Client: The target is ASCH domain-containing protein, and the binder is a nanobody. Residue numbers simply count along each chain.
Target sequence: MKCLSVKQPYADLILSGRKTIENRHWNAAYRGDLLIHASANVDAEGCKRLGIDPAKLAKGAILGKVRMVDVIKYDSLDKFRFLYTKHFAPDAYYDEGKTFGLVMTQPQRFPKPVLLKGRLGMFEVRLTRTGRIETNAKRQK
Starting nanobody: QVQLVETGGGLVQPGGSLRLSCTASGFTFSSTLVTWYRQAPGKQRELVAVIIIGTGDTNYTDSVRGRFTISRDNTKNMVYLQMNSLKPEDTAVYYCNVQGSNSWGQGTQVTVSS

Predicted structure:
């Protein structure tokens, strides 16, 4: 299953359903189920702007999943700004011609976070039925 | 090439309603943003409403929230702006815009006057 690492508080906002767009400076052809990983890095400015206590946020773990259904390419700062309540990113994130919004639905928070070191971009993760990370030992004969 | 045509404007009394239509040719509304803008005389063009075609999710500027509704009909390749409880400050030329289009249509005039 594809996984995306997201800084807090934005990973938590995604899984609460408040944030339905995750902004990136790259496009994606992938559509389907997407694991949401809270990175070890916290956006302290974002926490302050949004009034969120960073001490209450899980880090370095898969928190749940969403369904990735669309990708928007922003063609103006005005459109980016107009969608603030869907993505919660500041104006300074916008980069003309290079800013994309990954559109997500159906957030499902796991009962217990699954500890994992994050990676850049969309990366592959396998989970057992119990929600543990599947080891690579079985992939070798 | 995308071509956009706005229709449905007119003269209406305060408290009245109008339904604007945005029709695209040479393009299918899919995986894109469709926006309504308006421009009053002597003012800059402002965003009014947006719809994400793929999900139907919407947003509005505060001055129209609860009065205006953006919607889509994918079978007719059309986007609408239903405008209720119209006020004199809603008087403007209204334009639709599709994500990635650099061209503006003629727009449709909405005039709210006693």
């Amino acid at each position: 299953m594809k996984c995306l690492s997201v800084k807090q508080p934005y990973a938590d906002l995604i899984l609460s359903g408040r944030k339905t767009i995750e902004n990136r400076h790259w496009n994606a052809a992938y559509r389907g189920d997407l694991l949401i990983h809270a990175s070890a890095n916290v956006d302290a400015e974002g926490c302050k702007r949004l009034g969120i206590d960073p001490a209450k946020l899980a880090k370095g773990a898969i928190l749940g999943k969403v369904r990735m259904v669309d990708v928007i390419k922003y063609d103006s700062l005005d459109k980016f700004r107009f969608l603030y309540t869907k993505h919660f990113a500041p104006d300074a994130y916008y980069d003309e011609g290079k800013t994309f919004g990954l559109v997500m639905t159906q957030p499902q928070r796991f009962p217990k976070p699954v500890l994992l070191k994050g990676r850049l971009g969309m990366f592959e993760v396998r989970l057992t039925r119990t929600g543990r990370i599947e080891t690579n030992a079985k992939r070798q004969k | 090439q995308v071509q956009l045509v706005e229709t449905g404007g007119g003269l209406v009394q305060p408290g009245g309603s109008l339904r604007l239509s945005c029709t695209a040719s040479g393009f299918t509304f899919s995986s894109t943003l469709v926006t309504w803008y308006r421009q009053a005389p002597g003012k800059q063009r402002e965003l009014v409403a947006v719809i994400i075609i793929g999900t139907g999710d919407t947003n509005y500027t505060d001055s129209v929230r609860g009065r205006f509704t953006i919607s889509r009909d994918n079978t007719k390749n059309m986007v609408y702006l239903q405008m209720n409880s119209l006020k004199p400050e809603d008087t403007a030329v209204y334009y639709c815009n599709v994500q990635g289009s650099n061209s503006w249509g003629q727009g449709t005039q909405v005039t709210v006057s006693s």
Every structure and binding effect we discuss is a computed estimate, and only experiments could confirm it. The first mutant carries T32D, in CDR1. How does it fare against the starting design?

Consultant: Predicted affinity increases, so T32D is carried forward and this mutant becomes the running best. The contacts don't explain why. T32 only grazes the target's D70, and D32 settles against nothing on the target. The swap adds a negative charge to CDR1, but no modelled partner for that charge appears, so the gain is best treated as an observation without a mechanism.

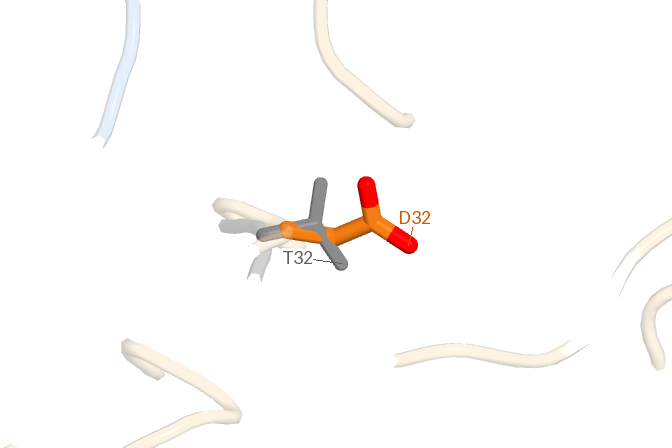
Close-up of T32D, with the old side chain in gray and the new one in orange; target residues are blue in these views, but none is close enough to be drawn here. In every panel, a dashed line is a polar contact in that particular model; the text counts only contacts that most of the models share.

Client: Next is I52F in CDR2, made on the running best with D32. What does the larger, aromatic side chain do?

Consultant: It is expected to be a weaker binder, so I52 stays. The isoleucine lightly touches the target's I21, D70 and I72. F52 makes fuller contact with I21 and L83, and elsewhere the binder's Y37 and Q99 each gain an H-bond to K79. Against that, S31 loses its H-bond to D70, L33 loses its contact with L83, and D57 no longer rests against K86. A likely reason is size: the bulky ring finds greasy partners, but seems to do so at its neighbours' expense.

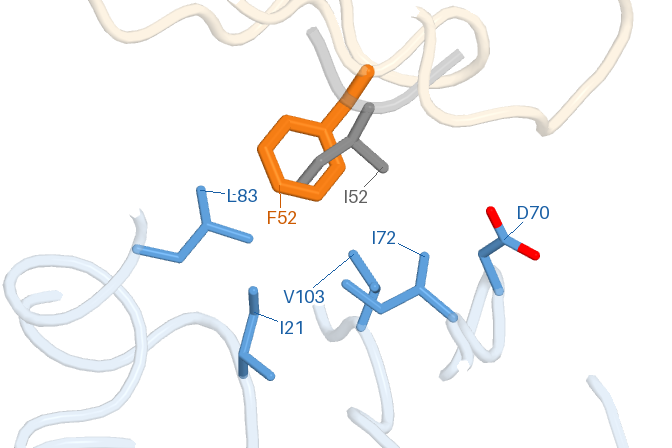
Close-up of I52F, with the target's I21, D70, I72, L83 and V103.

Client: Now CDR3. What happens with G100N on the same running best?

Consultant: This swap is predicted to be harmless, neither better nor worse, and the running best keeps G100. The glycine's backbone H-bonds to the target's D75, and the asparagine's backbone does the same. Since that contact doesn't depend on the side chain, it is reasonable that a small polar one can be added without much effect.

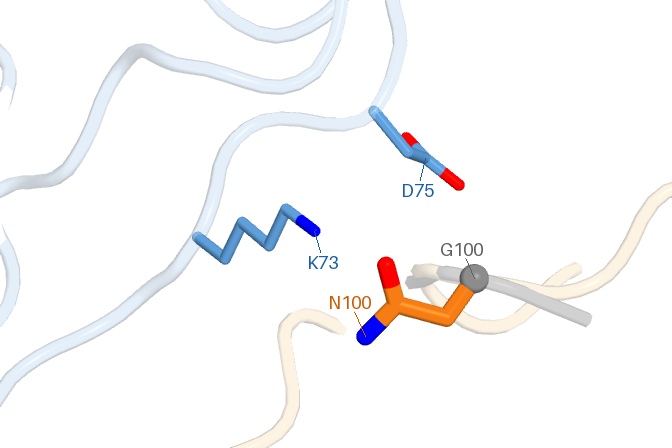
Close-up of G100N, with the target's K73 and D75.

Client: Back to position 52, this time with I52T. Does a smaller, more polar residue suit the site?

Consultant: No, predicted affinity decreases sharply, and I52 is retained. The isoleucine's light contacts with the target's I21, D70 and I72 give way to a threonine whose placement the model cannot settle, so its new contacts can't be read with any trust. The probable problem is lost greasy surface, because threonine offers less of it to I21 and I72. Taken with I52F, the predictions favor isoleucine over both a bulkier aromatic and a smaller polar residue.

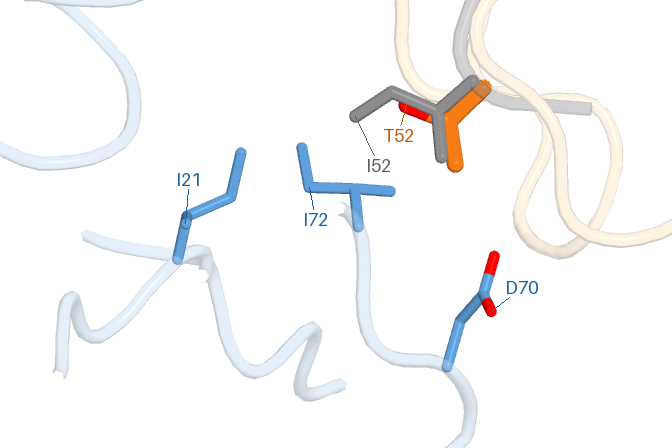
Close-up of I52T, with the target's I21, D70 and I72.

Client: T58I, also in CDR2, makes the opposite kind of change, from polar to greasy. How does that mutant compare?

Consultant: It is predicted to be strongly harmful, so T58 stays. The threonine's backbone H-bonds to the target's K86. With I58 that bond is gone and only a glancing contact with K86 remains. Two contacts appear nearby, T55 against V103 and an H-bond from D57 to the target's T20, but they evidently don't compensate. One plausible reason is polarity: a greasy side chain has little to offer a charged lysine.

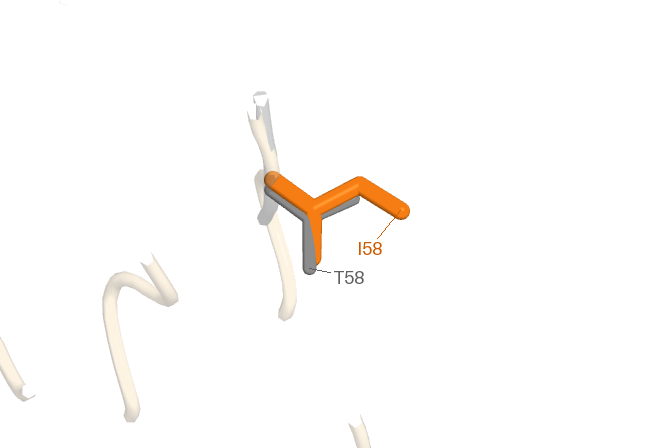
Close-up of T58I, with no target residue close enough to be drawn.

Client: Position 100 again, now with a long, positively charged side chain: G100K. Better or worse than the running best?

Consultant: Worse, by the predictions, and G100 is kept. The glycine's backbone H-bond to D75 disappears, and K100 forms a salt bridge with the target's D70 instead. I52 also gains contact with I21, and D57 gains an H-bond to T20, while T61 loses its contact with F82. Opposite charges do pair here, yet the new salt bridge probably doesn't repay the loss of the backbone bond, which G100N preserved.

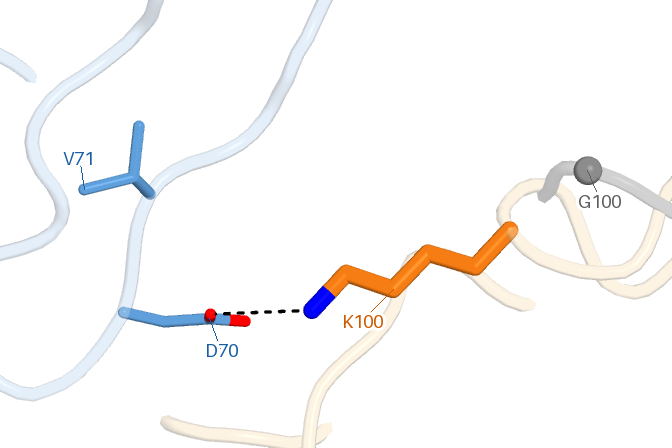
Close-up of G100K, with the old binder laid onto the new complex and the target's D70 and V71 drawn.

Client: The next mutant combines three swaps: S31R in CDR1, G54S in CDR2 and G100N in CDR3. What is the net effect?

Consultant: No clear change in predicted affinity, so none of the three is carried forward. S31 starts with an H-bond to the target's D70. The binder's new R31 lies against D70 but also sits near the target's own R31, an unfavorable pairing of like charges. G54 merely grazes D70, whereas S54 both H-bonds to it and rests against it. N100 keeps the backbone bond to D75, and T35 loses its contact with K79. The arginine's repulsion may offset the serine's gain, but this combination can't prove it.

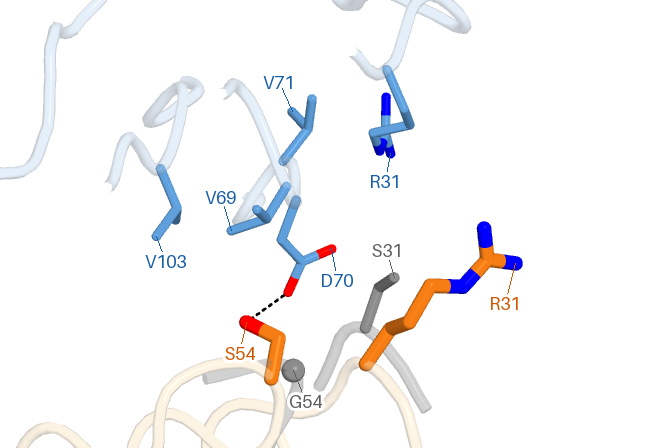
Close-up of S31R and G54S, with the target's R31, V69, D70, V71 and V103.

Client: Then take G54S alone, on the running best. Does it stand up by itself?

Consultant: Yes, it is expected to be a stronger binder, and the running best now carries both D32 and S54. The contacts at 54 match those in the triple mutant: glycine's slight touch on D70 becomes an H-bond plus close contact. A small polar side chain facing an acidic residue is a sensible source of the gain. S31's own H-bond to D70 stays in place here, which it did not when arginine took position 31.

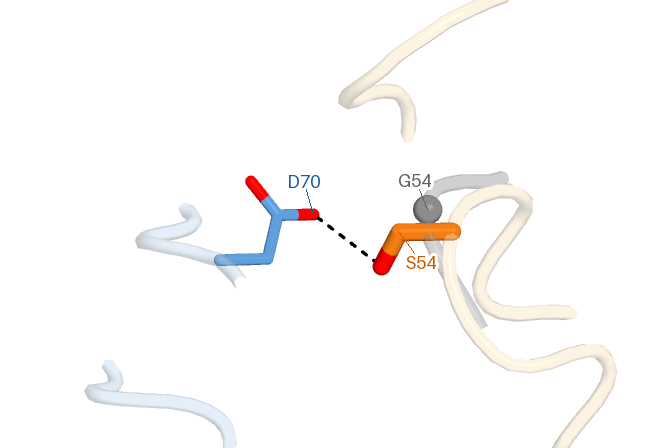
Close-up of G54S, with the target's D70.

Client: On that new running best, another triple: L33Y in CDR1, D57Y in CDR2 and G100N in CDR3. What do two tyrosines bring?

Consultant: A large predicted loss of affinity, so all three are dropped. L33 contacts the target's I72 and L83. Y33 keeps I72, adds K79 and H-bonds to D75 and to the backbone of K73 and D75, but gives up L83. D57 holds a salt bridge with K86 and an H-bond to T20; Y57 instead lies against T20 and H-bonds to the backbone of M104. N100 keeps its backbone bond to D75, while S31 loses D70 and T58 loses K86. Losing the negative charge opposite K86 is a likely contributor, though the swaps can't be separated.

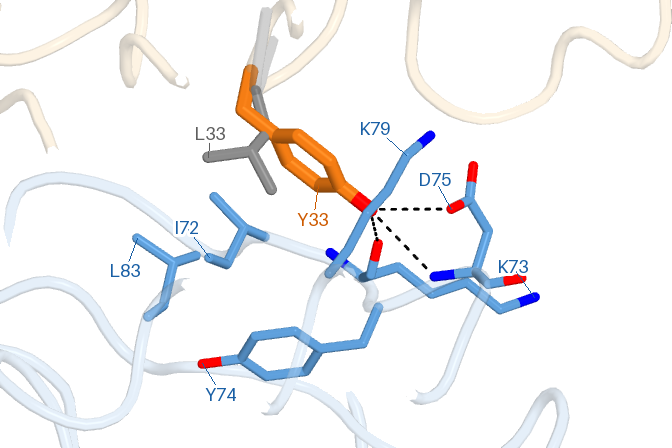
Close-up of L33Y, with the target's I72, K73, Y74, D75, K79 and L83.

Client: Q99P, in CDR3, replaces a flexible polar residue with a rigid one. Does the mutant suffer?

Consultant: It is predicted to be harmless, and Q99 remains in the running best. The glutamine side chain H-bonds to the backbone of the target's K73 and rests against D75. P99 keeps only the contact with D75, since its side chain has no group for H-bonding. Y37 picks up an H-bond to D78, which may help to balance the loss. Q99's bond to K73 therefore looks dispensable.

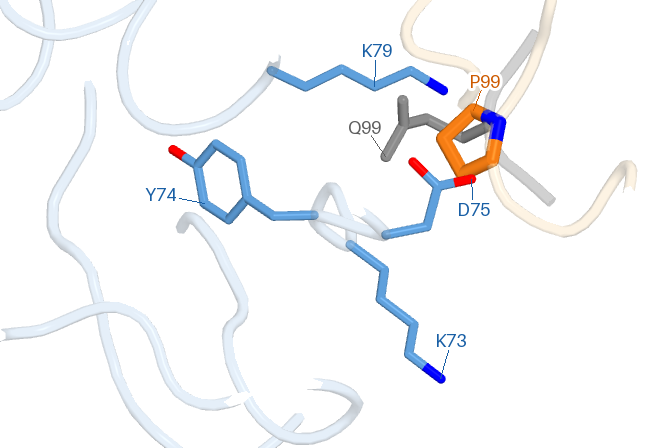
Close-up of Q99P, with the target's K73, Y74, D75 and K79.

Client: The next mutant has S31L in CDR1, D57N in CDR2 and G100N in CDR3. How does it rank?

Consultant: Far below the running best, with a marked drop in predicted affinity, so nothing is carried forward. S31's H-bond to D70 vanishes, and L31 finds no lasting partner on the target. D57 loses its salt bridge with K86 and its H-bond to T20, leaving N57 with faint touches on both. N100 again keeps its backbone bond to D75, and I52 gains contact with I21. Asparagine is close to aspartate in size but uncharged, so the missing charge is a fair suspect, with S31L possibly sharing the blame.

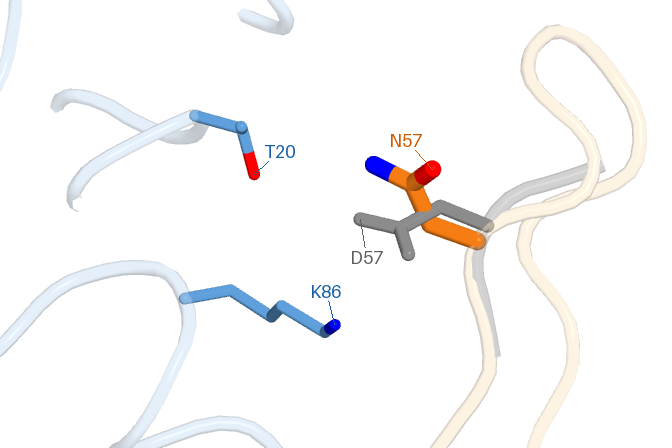
Close-up of D57N, with the target's T20 and K86.

Client: N59D in CDR2 goes the other way and adds a negative charge. Is that tolerated?

Consultant: It appears to be, since predicted affinity is essentially unchanged, and the running best keeps N59. The asparagine side chain H-bonds to the backbone of F82 and lies against that residue. D59 leaves F82, H-bonds to T85 and rests against K86. One set of contacts replaces another, and a negative charge beside a lysine is plausibly comfortable.

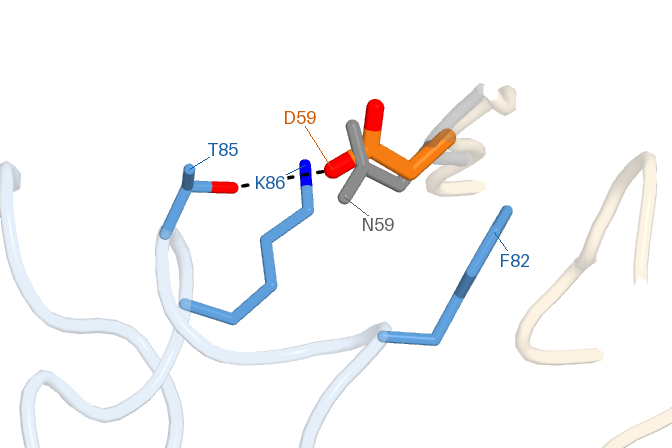
Close-up of N59D, with the target's F82, T85 and K86.

Client: What about L33F in CDR1, which stays greasy but adds a ring?

Consultant: That swap makes no real difference to predicted affinity, and L33 stays. The leucine contacts I72 and L83; F33 keeps both and also reaches Y74 and K79. Meanwhile N59 loses its contact with F82. Both side chains are greasy enough for this spot, which probably explains the tolerance, and the phenylalanine's wider reach brings no predicted advantage.

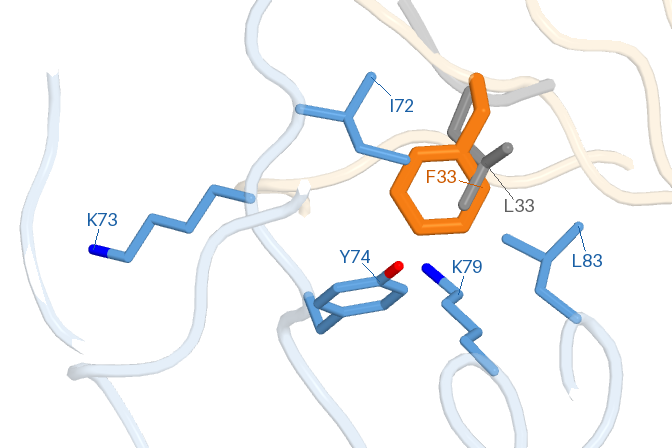
Close-up of L33F, with the target's I72, K73, Y74, K79 and L83.

Client: Another triple: S31Y in CDR1, S54F in CDR2 and G100S in CDR3. What is the verdict?

Consultant: Strongly harmful, according to the predictions, so the running best is unchanged. Y31 lies against D70 but lacks S31's H-bond to it. S54 also loses its H-bond and contact with D70, as F54 turns to V69. S100 has no lasting contact, so the backbone bond to D75 is gone, and D57's salt bridge with K86 goes too. Replacing polar contacts to an acidic residue with aromatic bulk is a poor trade on its face, but no single swap can be blamed.

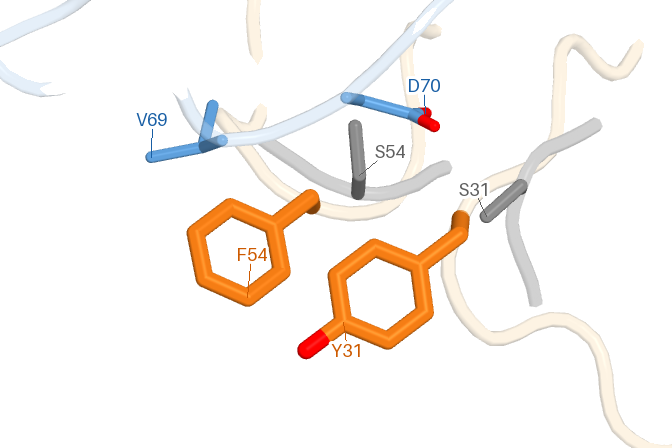
Close-up of S31Y and S54F, with the target's V69 and D70.

Client: L33R puts a positive charge at position 33. Can the site take it?

Consultant: Apparently not: predicted affinity falls steeply, and L33 is kept. The leucine's contacts with I72 and L83 are replaced by an arginine that the model can't place reliably. The likely reason is charge, which fits badly against greasy I72 and L83. The tolerated L33F, by contrast, stays greasy.

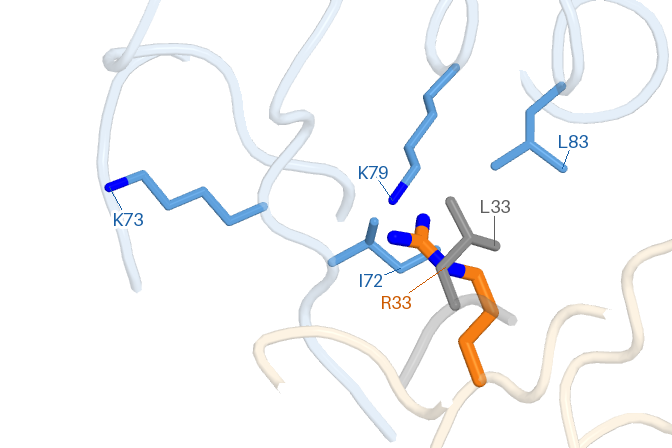
Close-up of L33R, with the target's I72, K73, K79 and L83.

Client: And Q99D in CDR3, a shorter side chain with a negative charge?

Consultant: It is expected to be a weaker binder, so Q99 stays. The H-bond to K73's backbone is lost. D99 gains a salt bridge with K79 but remains against D75, which is also negative. Repulsion between those two acids probably outweighs the attraction to the lysine. Uncharged P99 lost the same H-bond without a predicted penalty, which makes the charge the stronger suspect.

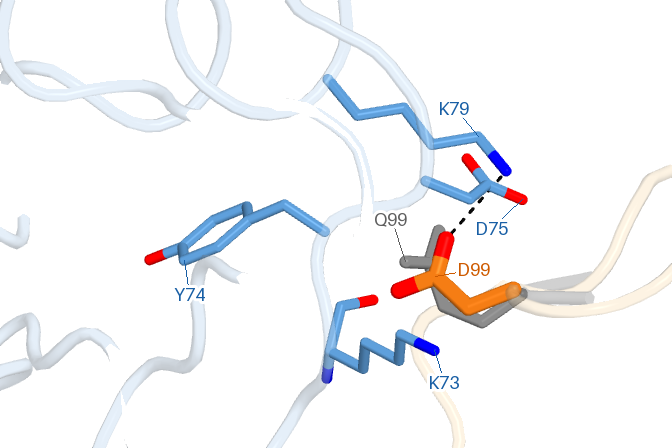
Close-up of Q99D, with the target's K73, Y74, D75 and K79.

Client: Now I53L in CDR2 with Q99N and G100N in CDR3, again on the running best with D32 and S54. Where does this mutant land?

Consultant: Predicted affinity increases, and all three swaps are carried forward. Neither I53 nor L53 has a lasting contact with the target. N99 keeps the H-bond to K73's backbone and the contact with D75, and adds H-bonds to D75's backbone and to K79. N100 keeps its backbone bond to D75, while its side chain now H-bonds to K73's backbone. D32's backbone gains a bond to D70, I52 reaches V103 and T55 reaches T105, though S31 and S54 lose their H-bonds to D70. The richer polar contacts in CDR3 are a reasonable explanation, but the three swaps were not separated.

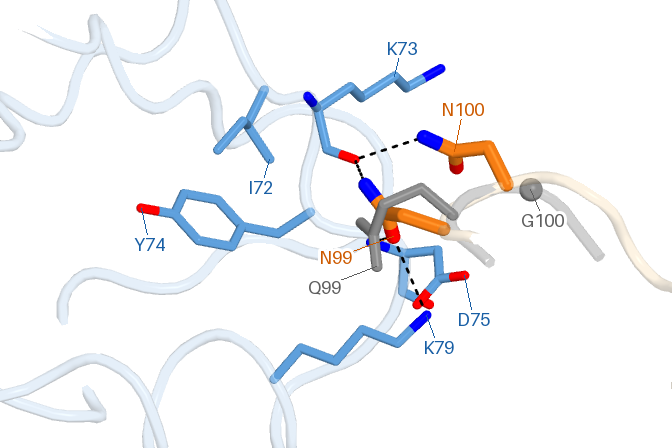
Close-up of Q99N and G100N, with the target's I72, K73, Y74, D75 and K79.

Client: Which design is the overall best, then?

Consultant: This one, carrying T32D, G54S, I53L, Q99N and G100N. It is predicted to bind far more strongly than the starting design.
Final nanobody: QVQLVETGGGLVQPGGSLRLSCTASGFTFSSDLVTWYRQAPGKQRELVAVIILSTGDTNYTDSVRGRFTISRDNTKNMVYLQMNSLKPEDTAVYYCNVNNSNSWGQGTQVTVSS

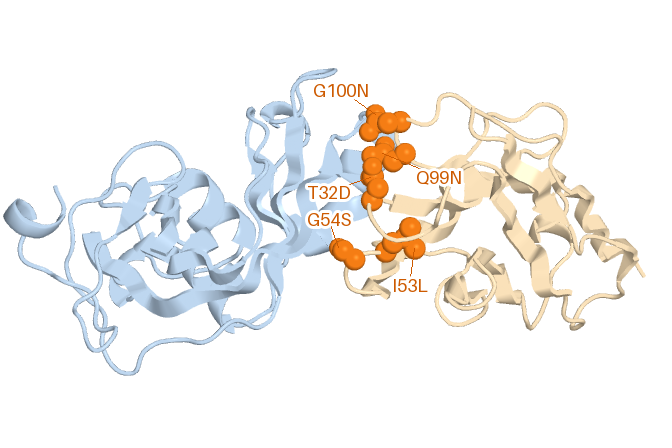
The whole final complex, with the target in pale blue, the binder in pale orange and the side chains that differ from the start as orange spheres.

Client: So what does this target want from a binder?

Consultant: The predictions favor greasy side chains in the middle, with charge and polarity matched around them. Position 33 should be leucine or phenylalanine, facing I72 and L83; arginine is strongly disfavored, and tyrosine appeared only in a poor combination. Position 52 wants isoleucine, not phenylalanine or threonine. L47 and V50 add greasy contacts with F82, but were never varied.

Keep an acid at 57 for K86: both mutants without it fell far, though each carried other swaps. Keep T58, whose backbone also bonds to K86. Position 59 accepts asparagine or aspartate.

Near D70, serine at 54 is favored over glycine. Serine at 31 is the safer choice, although its replacements were tested only in combinations. Aspartate at 32 helps for reasons the contacts leave open.

In CDR3, preserve the backbone bond from position 100 to D75. Glycine and asparagine both do so; lysine doesn't, and its salt bridge with D70 is no substitute. At 99, choose an uncharged residue, with asparagine the most promising, and avoid aspartate beside D75. Above all, don't judge a swap by its new contacts alone: several mutants here gained some and were still predicted to bind less well.